# Nanobody variants against the copper chaperone PCu(A)C

The target is the copper chaperone PCu(A)C from Phaeovulum sp.

Target sequence, numbered sequentially: MKPLKYLVAVGAMSFALPAFAQDLVISDAYLLPLAGVDNAAGLYMVIKNNGKALDVLTGASSDIAGSAALMATISNNKGVPQLVPQPQGKQVMAAGGFNLAPGGYQVALLDLKSPLKPGDKVMVTLTFATAGDITVEAVAR

Starting nanobody, the first template, also numbered sequentially: QVQLVESGGGLVQAGGSLRLSCAASGSISGMSIVGWYRQAPGKQRELVAAILGGFITYYADSVKGRFTLSRDNAKNTVYLQMNSLKPEDTAVYYCNVLYGPYYWGQGTQVTVSS

This is the structural model for those sequences.
């Protein structure tokens, strides 16, 4: 009969917990016009990672746009804010969170198929490296 | 599936010019982001220039006024005209497009001597 500590060790290796979609909680998703960019909108939200592993927001999509991309607002050396694509994604730390907020990070919805009006509801799919796709409803403001 | 092939790199003296080309295997008119990145030895890859949705052109501060990004949709090609080159511009230059996922070229070496 094998020692009980071998069974516990095998069980512990079998129960390593990866990040799951239910560990990521997205709330307060909304859209604003992107300043200086016609036919585009900025998507903002609160992201919480209740899981035990880091995840990475790598992409997004929506049927109302030709494409969607994570952008950071970065000031140039004259202090003028610019949208900078983030193809590497944004880390969302375990037991932490990250807000997409005006003046910081956003998902840009590009080449909008029709104008957005305040109150419009838009389905957006976010892609995370570990959790996969998460679809949220965003409200245009 | 998009394939990107960069060309036009090489060795040039400081103050010289190079024109990089990026030929795409599909129509670039449907690509919402087209741009160039560079990576110098021991450094992280950095954005050099990008066209965003056809409405915004971005240039890094270090290249503004010296580099010009353009695209020719008829030839499915993106160009980076690099003027007044400095030794600090030495890097591998990568073409990048967003078309569904992001696609990257294999890179072209630019070396600017003294």
């Amino acid at each position: 009969m094998k020692p009980l500590k071998y069974l516990v060790a095998v069980g512990a290796m079998s129960f390593a917990l990866p990040a799951f979609a239910q560990d990521l909680v997205i709330s307060d998703a909304y859209l604003l016009p992107l300043a200086g960019v016609d036919n585009a909108a900025g998507l903002y939200m609160v992201i919480k990672n209740n899981g035990k592993a880091l995840d990475v927001l790598t992409g997004a999509s929506s049927d109302i746009a030709g494409s969607a991309a994570l952008m950071a607002t970065i000031s140039n050396n004259k202090g003028v804010p610019q949208l900078v694509p983030q193809p590497q994604g944004k880390q969302v730390m375990a037991a932490g969170g990250f807000n997409l907020a005006p003046g910081g990070y956003q998902v840009a919805l590009l080449d909008l198929k029709s104008p957005l009006k305040p109150g419009d509801k838009v389905m957006v799919t976010l892609t995370f490296a570990t959790a996969g796709d998460i679809t949220v409803e965003a409200v245009a403001r | 599936q998009v394939q990107l092939v960069e060309s036009g790199g090489g060795l040039v003296q400081a103050g010289g010019s190079l024109r990089l080309s990026c030929a795409a295997s599909g129509s670039i008119s449907g690509m919402s982001i087209v741009g160039w990145y560079r990576q110098a030895p021991g450094k992280q890859r950095e954005l050099v220039a990008a066209i965003l949705g056809g409405f915004i052109t971005y240039y890094a501060d270090s290249v503004k006024g010296r580099f010009t990004l353009s695209r020719d949709n008829a030839k499915n090609t993106v160009y980076l005209q690099m003027n007044s080159l400095k030794p600090e511009d030495t890097a591998v230059y990568y073409c990048n497009v967003l078309y569904g996922p992001y696609y990257w070229g294999q890179g072209t070496q630019v070396t600017v001597s003294s």

Every structure and every verdict on binding below is computed; none comes from a laboratory measurement.

## 1. S32->D / F55->L

What happens when CDR1 serine 32 becomes aspartate while CDR2 phenylalanine 55 becomes leucine?

The pair is predicted to be strongly deleterious, so the template stays unchanged. In the template, S32 hydrogen-bonds to the target's S67 and D111, and F55 packs against the target's V37. In the variant, D32 keeps the bond to S67 and touches L110, but its bond to D111 is gone. L55 makes only slight contact with G36. A likely contributor is charge: D32 puts a second negative group near the target's D111. The two mutations were made together, so their shares cannot be separated.

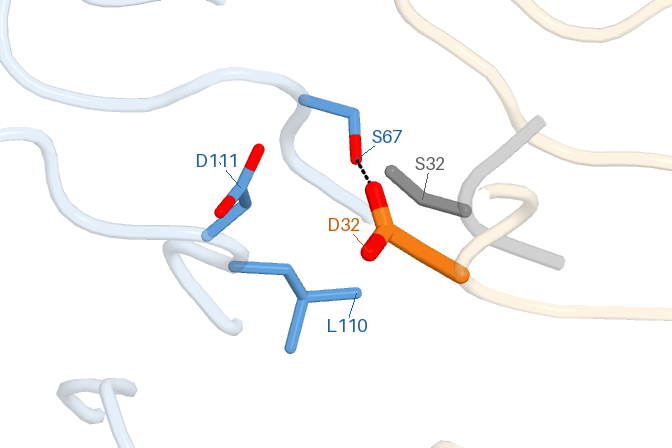
Close-up of S32->D / F55->L, with the old side chain in gray, the new one in orange and the target's S67, L110 and D111 in blue. Throughout, dashed lines are the polar contacts of just the one model drawn; a bond that most other predictions lack is treated as absent in the text.

## 2. Y102->R

Can arginine replace tyrosine 102 in CDR3, where the aromatic ring lies against the target's P87?

Predicted affinity decreases sharply, and the template keeps Y102. The model no longer places the variant reliably on the target, so there are no new contacts to compare. What is lost is the ring against P87. Arginine is long and positively charged, and probably makes a poor substitute for a flat aromatic surface beside a proline.

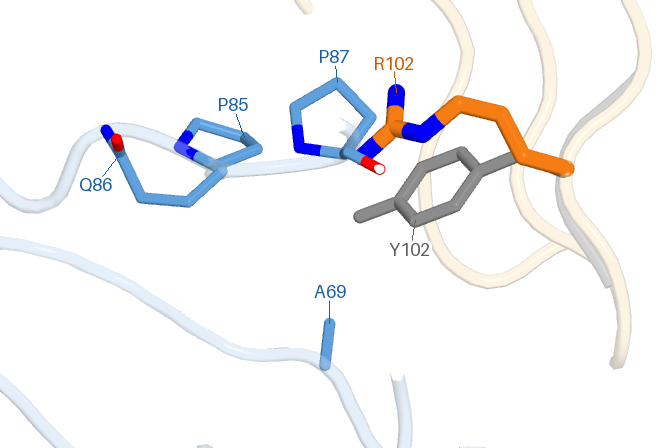
Close-up of Y102->R laid onto the earlier design's pose, with the target's A69, P85, Q86 and P87.

## 3. L98->V

Does CDR3 position 98 accept valine, a slightly smaller hydrophobic residue, in place of leucine?

This mutation is predicted to be strongly deleterious, and L98 stays. In the template, the leucine only grazes the target's S67, A68 and A69, while the variant has no dependable pose at all. Valine offers less greasy surface than leucine, which may matter here. Even so, such light contacts do not account for so large a drop.

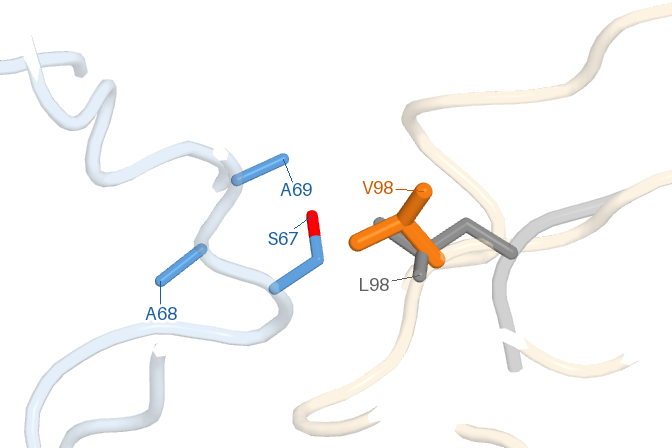
Close-up of L98->V, with the target's S67, A68 and A69.

## 4. L52->I / Y102->W

What if leucine 52 in CDR2 becomes isoleucine and tyrosine 102 in CDR3 becomes tryptophan?

Predicted affinity increases, and both mutations enter the template. I52 still packs against the target's P85 but gives up the contact L52 had with M71. W102 keeps Y102's contact with P87 and adds P85. Elsewhere, the binder's S32 now touches L110, I33 reaches M71 and L98 settles on S67, while D61 loses N76. Tryptophan's larger aromatic surface plausibly helps it cover both prolines, but the gain belongs to the pair, and nothing here divides it.

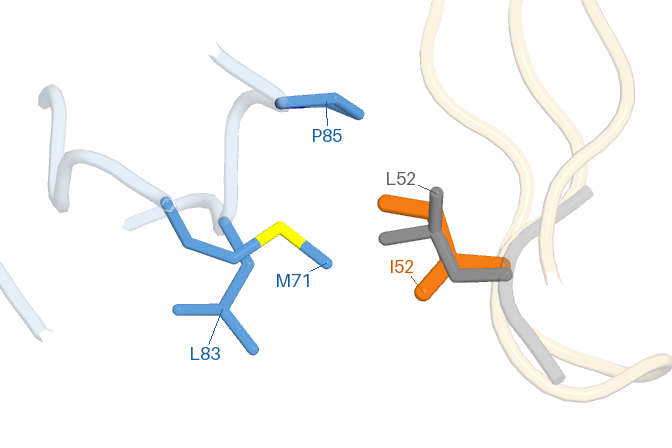
Close-up of L52->I, with the target's M71, L83 and P85.

## 5. F55->Y

Does adding a hydroxyl to the ring at CDR2 position 55 change anything?

The mutation is predicted to be neutral, and the template keeps F55. In the current template, F55 makes only slight contact with the target's D38, and Y55 does the same. One contact disappears elsewhere, between the binder's L98 and the target's A69. With so little contact at position 55 before or after, a small polar addition probably has little to act on.

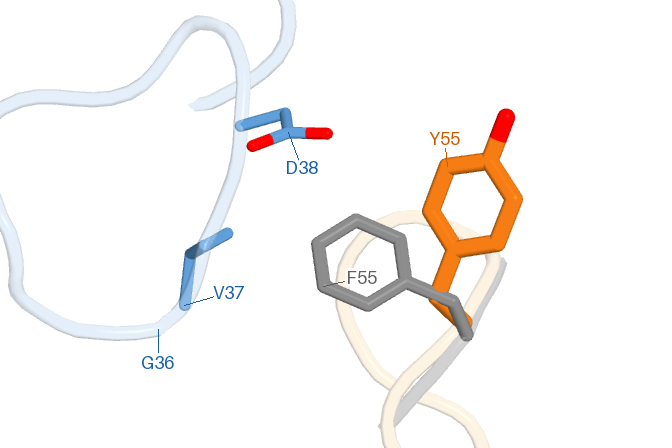
Close-up of F55->Y, with the target's G36, V37 and D38.

## 6. W102->I

Is a greasy side chain enough at CDR3 position 102, or does the ring matter?

Isoleucine is predicted to be strongly deleterious here, so W102 remains. The tryptophan packs against the target's P85 and P87, but with isoleucine the model finds no trustworthy placement. Isoleucine is hydrophobic but has no aromatic face, which suggests that greasiness alone does not suffice beside these prolines.

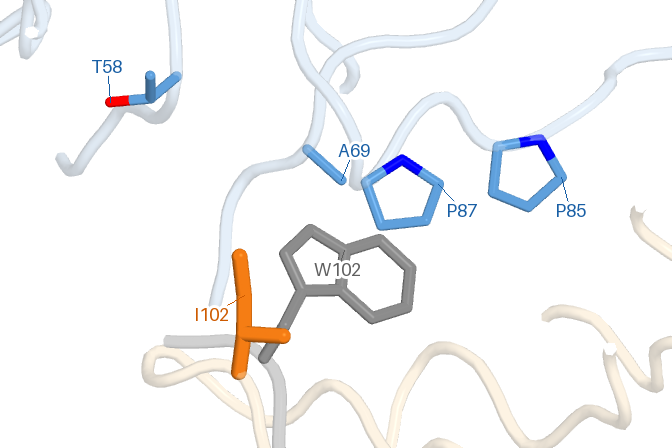
Close-up of W102->I laid onto the earlier design's pose, with the target's T58, A69, P85 and P87.

## 7. I33->L / W102->Y

How does the template respond when CDR1 isoleucine 33 becomes leucine and W102 returns to tyrosine?

Predicted affinity decreases, and neither mutation is kept. I33 packs against the target's M71, P85 and L110; L33 holds the first two but loses L110. At position 102, tyrosine stays on P87 and gives up P85. Both sites lose hydrophobic contact, a reasonable explanation for the decline, though the variant cannot show which loss weighs more.

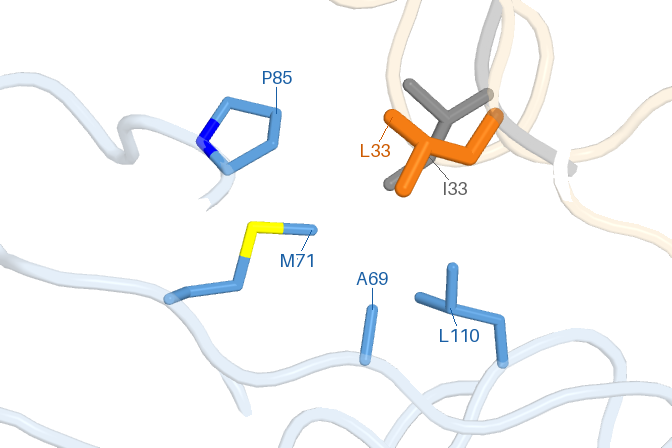
Close-up of I33->L, with the target's A69, M71, P85 and L110.

## 8. F55->I

Can a branched aliphatic side chain stand in for the ring at CDR2 position 55?

It can, but without advantage: the mutation is predicted to be neutral, and F55 stays in the template. I55 packs more firmly against the target's D38 than F55 does, and the neighboring I56 gains contact with G36. Since D38 is charged, a greasy side chain against it probably earns little, which would fit the flat result.

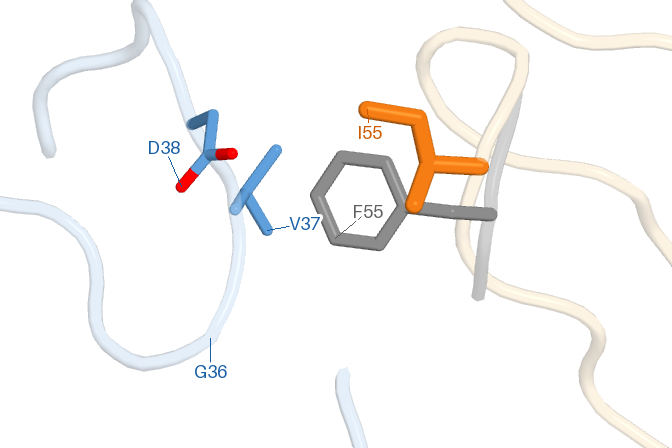
Close-up of F55->I, with the target's G36, V37 and D38.

## 9. I56->V / Y58->F

What follows when two CDR2 residues are trimmed at once, isoleucine 56 to valine and tyrosine 58 to phenylalanine?

Predicted affinity stays about the same, so the template is not updated. V56 loses the contact that I56 makes with the target's V37 and has no steady partner. F58, by contrast, packs against Q82 and V84 just as Y58 does. The preserved ring contacts suggest that the tyrosine's hydroxyl is not essential, although a paired change could hide small opposing effects.

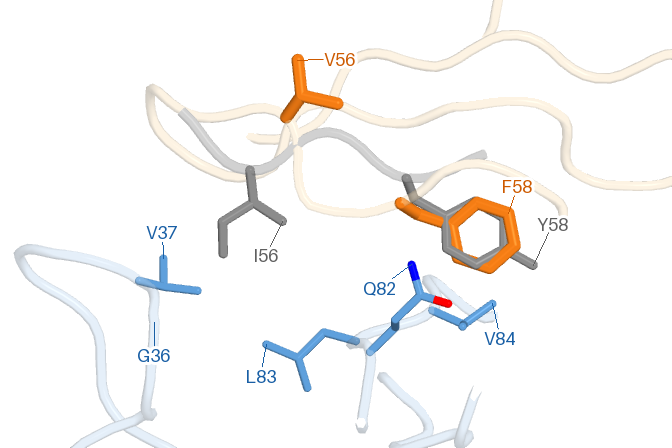
Close-up of I56->V / Y58->F, with the target's G36, V37, Q82, L83 and V84.

## 10. I56->L

Does it matter whether CDR2 position 56 carries isoleucine or its isomer leucine?

Here the mutation is predicted to be beneficial, and L56 joins the template. As a single change, it can claim the result. The contacts do not explain it, however: I56 packs against the target's V37, whereas L56 only lightly meets G36 and V37. The two side chains have the same composition and differ in shape, so shape may be what counts, but the model does not show how.

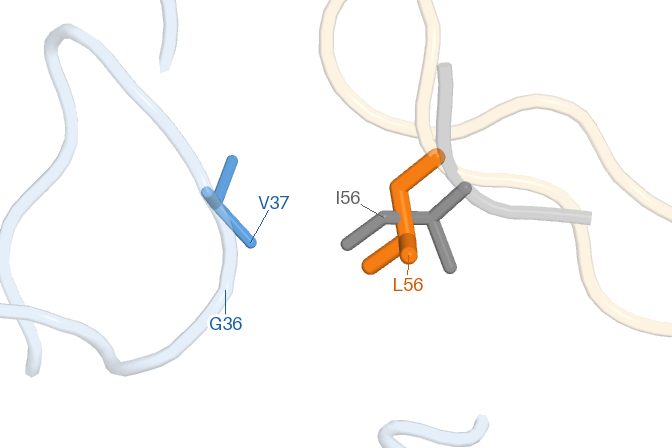
Close-up of I56->L, with the target's G36 and V37.

## 11. Y58->W

Would a larger aromatic residue serve better than tyrosine at CDR2 position 58?

Predicted affinity decreases, and Y58 is retained. On contacts alone this is surprising. W58 still packs against the target's Q82 and V84, and it even gains a hydrogen bond to Q82. Tryptophan is bulkier than tyrosine, so a cost in fit is possible, but the listed contacts do not reveal one.

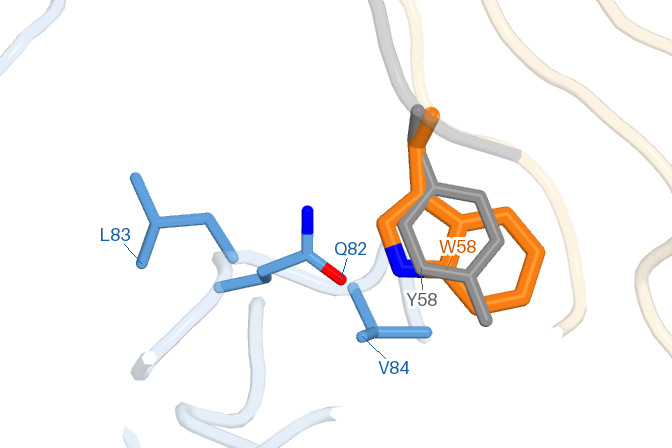
Close-up of Y58->W, with the target's Q82, L83 and V84.

## 12. G100->I

Is there room for a side chain at glycine 100 in CDR3, which lightly touches the target's S67?

The mutation is predicted to be strongly deleterious, and the template keeps its glycine. With isoleucine in place, no convincing pose remains. Glycine has no side chain, while isoleucine brings a bulky, branched one, so crowding near S67 is a plausible cause.

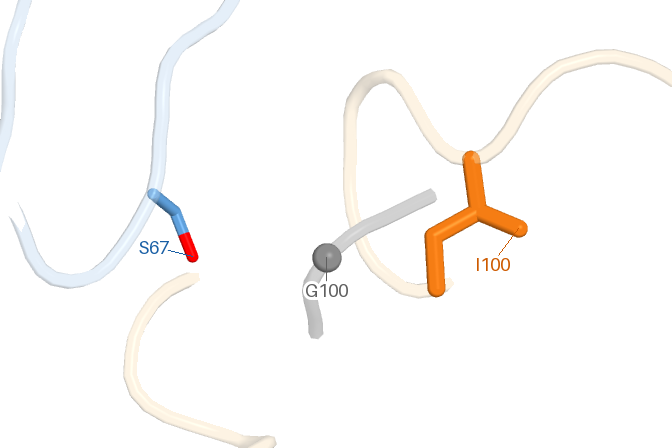
Close-up of G100->I laid onto the earlier design's pose, with the target's S67.

## 13. F55->Q

What does a polar, uncharged side chain do at CDR2 position 55?

Glutamine is predicted to be beneficial, and Q55 enters the template. F55 packs against the target's D38 alone. Q55 packs against both V37 and D38, and its side chain hydrogen-bonds to the backbone of D38. Other contacts appear too: L56 packs against V37, the backbone of G100 hydrogen-bonds to S67, and W102 reaches A69. The amide's ability to hydrogen-bond is a likely reason for the gain, since phenylalanine has nothing comparable.

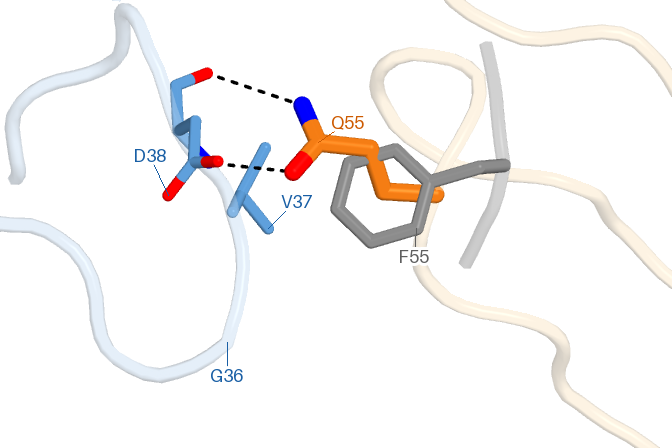
Close-up of F55->Q, with the target's G36, V37 and D38.

## 14. L56->F / Y58->G

What if CDR2 gains a ring at position 56 and loses the one at position 58?

The pair is predicted to be strongly deleterious, leaving the template as it was. F56 trades L56's contact with the target's V37 for one with Q82, keeping L83. G58 only brushes Q82, where Y58 packs against Q82 and V84. Nearby, Q55 loses its packing on V37 and D38 and its hydrogen bond to D38's backbone. There are gains as well: Y37 hydrogen-bonds to the backbone of P85, L47 packs against V84 and I52 against M71. They do not compensate. Removing the whole side chain at 58 probably hurts, but the two mutations are not separated.

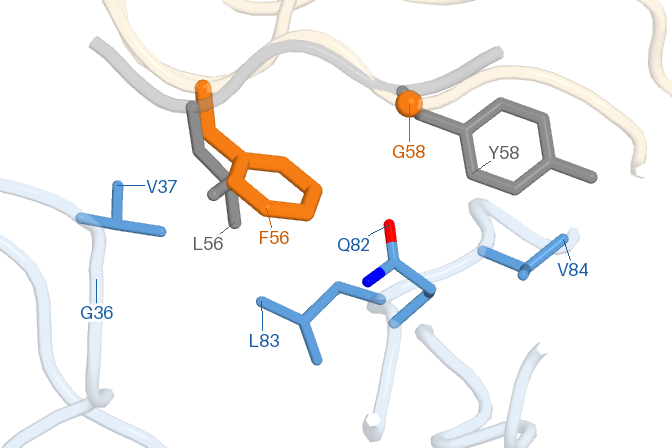
Close-up of L56->F / Y58->G, with the target's G36, V37, Q82, L83 and V84.

## 15. G100->T

Could a smaller, polar side chain be accommodated at CDR3 position 100?

Predicted affinity decreases, so G100 stays. In the template, this glycine's backbone hydrogen-bonds to the target's S67. T100 loses that bond and makes only light contact with G66, S67 and A68. W102 also drops its contact with A69, while I52 gains M71. The added side chain probably disturbs the close approach that glycine allows.

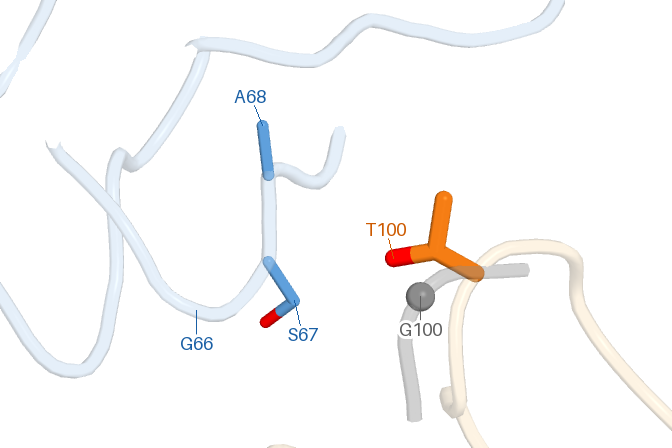
Close-up of G100->T, with the target's G66, S67 and A68.

## 16. L98->N

Can asparagine take the place of leucine 98 in CDR3?

Predicted affinity falls sharply, and L98 remains. The leucine packs against the target's S67 and A69, whereas N98 only skims S67, A68 and A69. Two other contacts vanish: Q55 with V37, and the hydrogen bond from G100's backbone to S67. Asparagine is polar and gives the alanine surface little hydrophobic cover, a likely part of the loss.

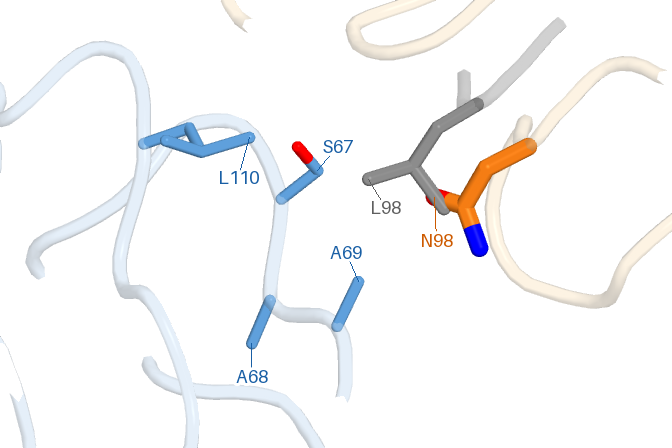
Close-up of L98->N, with the target's S67, A68, A69 and L110.

## 17. W102->F

Does CDR3 position 102 need tryptophan itself, or will a smaller ring do?

Phenylalanine is predicted to be neutral, and the template keeps W102. F102 still packs against the target's A69 and P87 but no longer reaches P85; separately, D61 loses N76. Keeping an aromatic face on P87 may be what preserves the prediction, with the P85 contact counting for less.

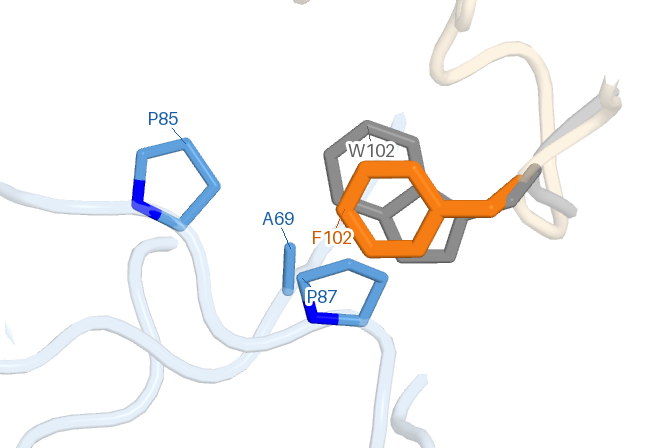
Close-up of W102->F, with the target's A69, P85 and P87.

## 18. G53->D

What does a negative charge do at glycine 53 in CDR2, which lightly touches the target's V37?

The mutation is predicted to be deleterious, and G53 is kept. D53 actually makes more contact, packing against V37 and L110, but G100's backbone loses its hydrogen bond to S67 and W102 loses A69. Setting a charged group against two hydrophobic residues is probably unfavorable, so the added contact need not help.

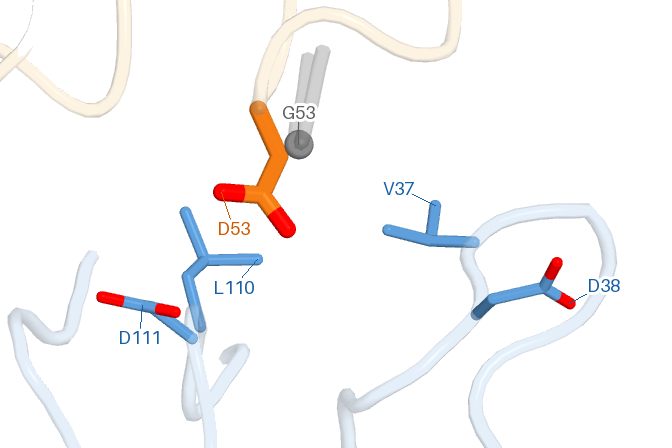
Close-up of G53->D, with the target's V37, D38, L110 and D111.

## Which design does the series arrive at?

The overall best is the template carrying L52->I, Y102->W, I56->L and F55->Q. Its predicted affinity is far higher than that of the starting nanobody, and the model places it with confidence.

Final nanobody sequence: QVQLVESGGGLVQAGGSLRLSCAASGSISGMSIVGWYRQAPGKQRELVAAIIGGQLTYYADSVKGRFTLSRDNAKNTVYLQMNSLKPEDTAVYYCNVLYGPWYWGQGTQVTVSS

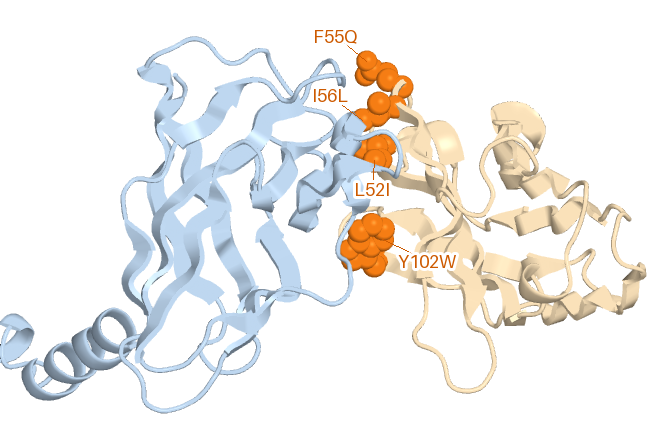
The whole final complex, with the target in pale blue, the binder in pale orange and the side chains that differ from the start as orange spheres.

## What does this target want from a binder?

The predictions favor an aromatic residue at CDR3 position 102, beside the target's P85 and P87. Tryptophan and phenylalanine come out about equal, while arginine and isoleucine fail badly. Tyrosine was part of a weaker variant, but I33 changed at the same time.

Next to it, position 98 favors leucine, since both valine and asparagine cost a great deal. Position 100 favors glycine, which lets the backbone come close to the target's S67; threonine is worse and isoleucine far worse.

In CDR2, position 55 favors glutamine, which can bond to the backbone of D38 while packing beside V37. Tyrosine and isoleucine merely match phenylalanine there. Position 56 favors leucine over isoleucine, for reasons the contacts leave open. Position 58 favors a ring of moderate size against Q82 and V84: tyrosine works, phenylalanine appears tolerated, and tryptophan is worse. Glycine there belongs to a failed pair. Position 53 favors glycine over aspartate. I52 arrived together with W102, so its own value is unproven.

In CDR1, S32 bonds to S67 and D111, and I33 covers M71, P85 and L110. Both changed only alongside other mutations, so keeping them is the cautious choice. The framework residues Y37, D61 and W104 also touch the target but were never varied.

Overall, the predictions favor hydrophobic and aromatic side chains over the target's alanine, proline and leucine surface, with polar groups where they can hydrogen-bond. They advise against bulk at position 100 and a negative charge at position 53, and suggest caution about one at position 32, near D111.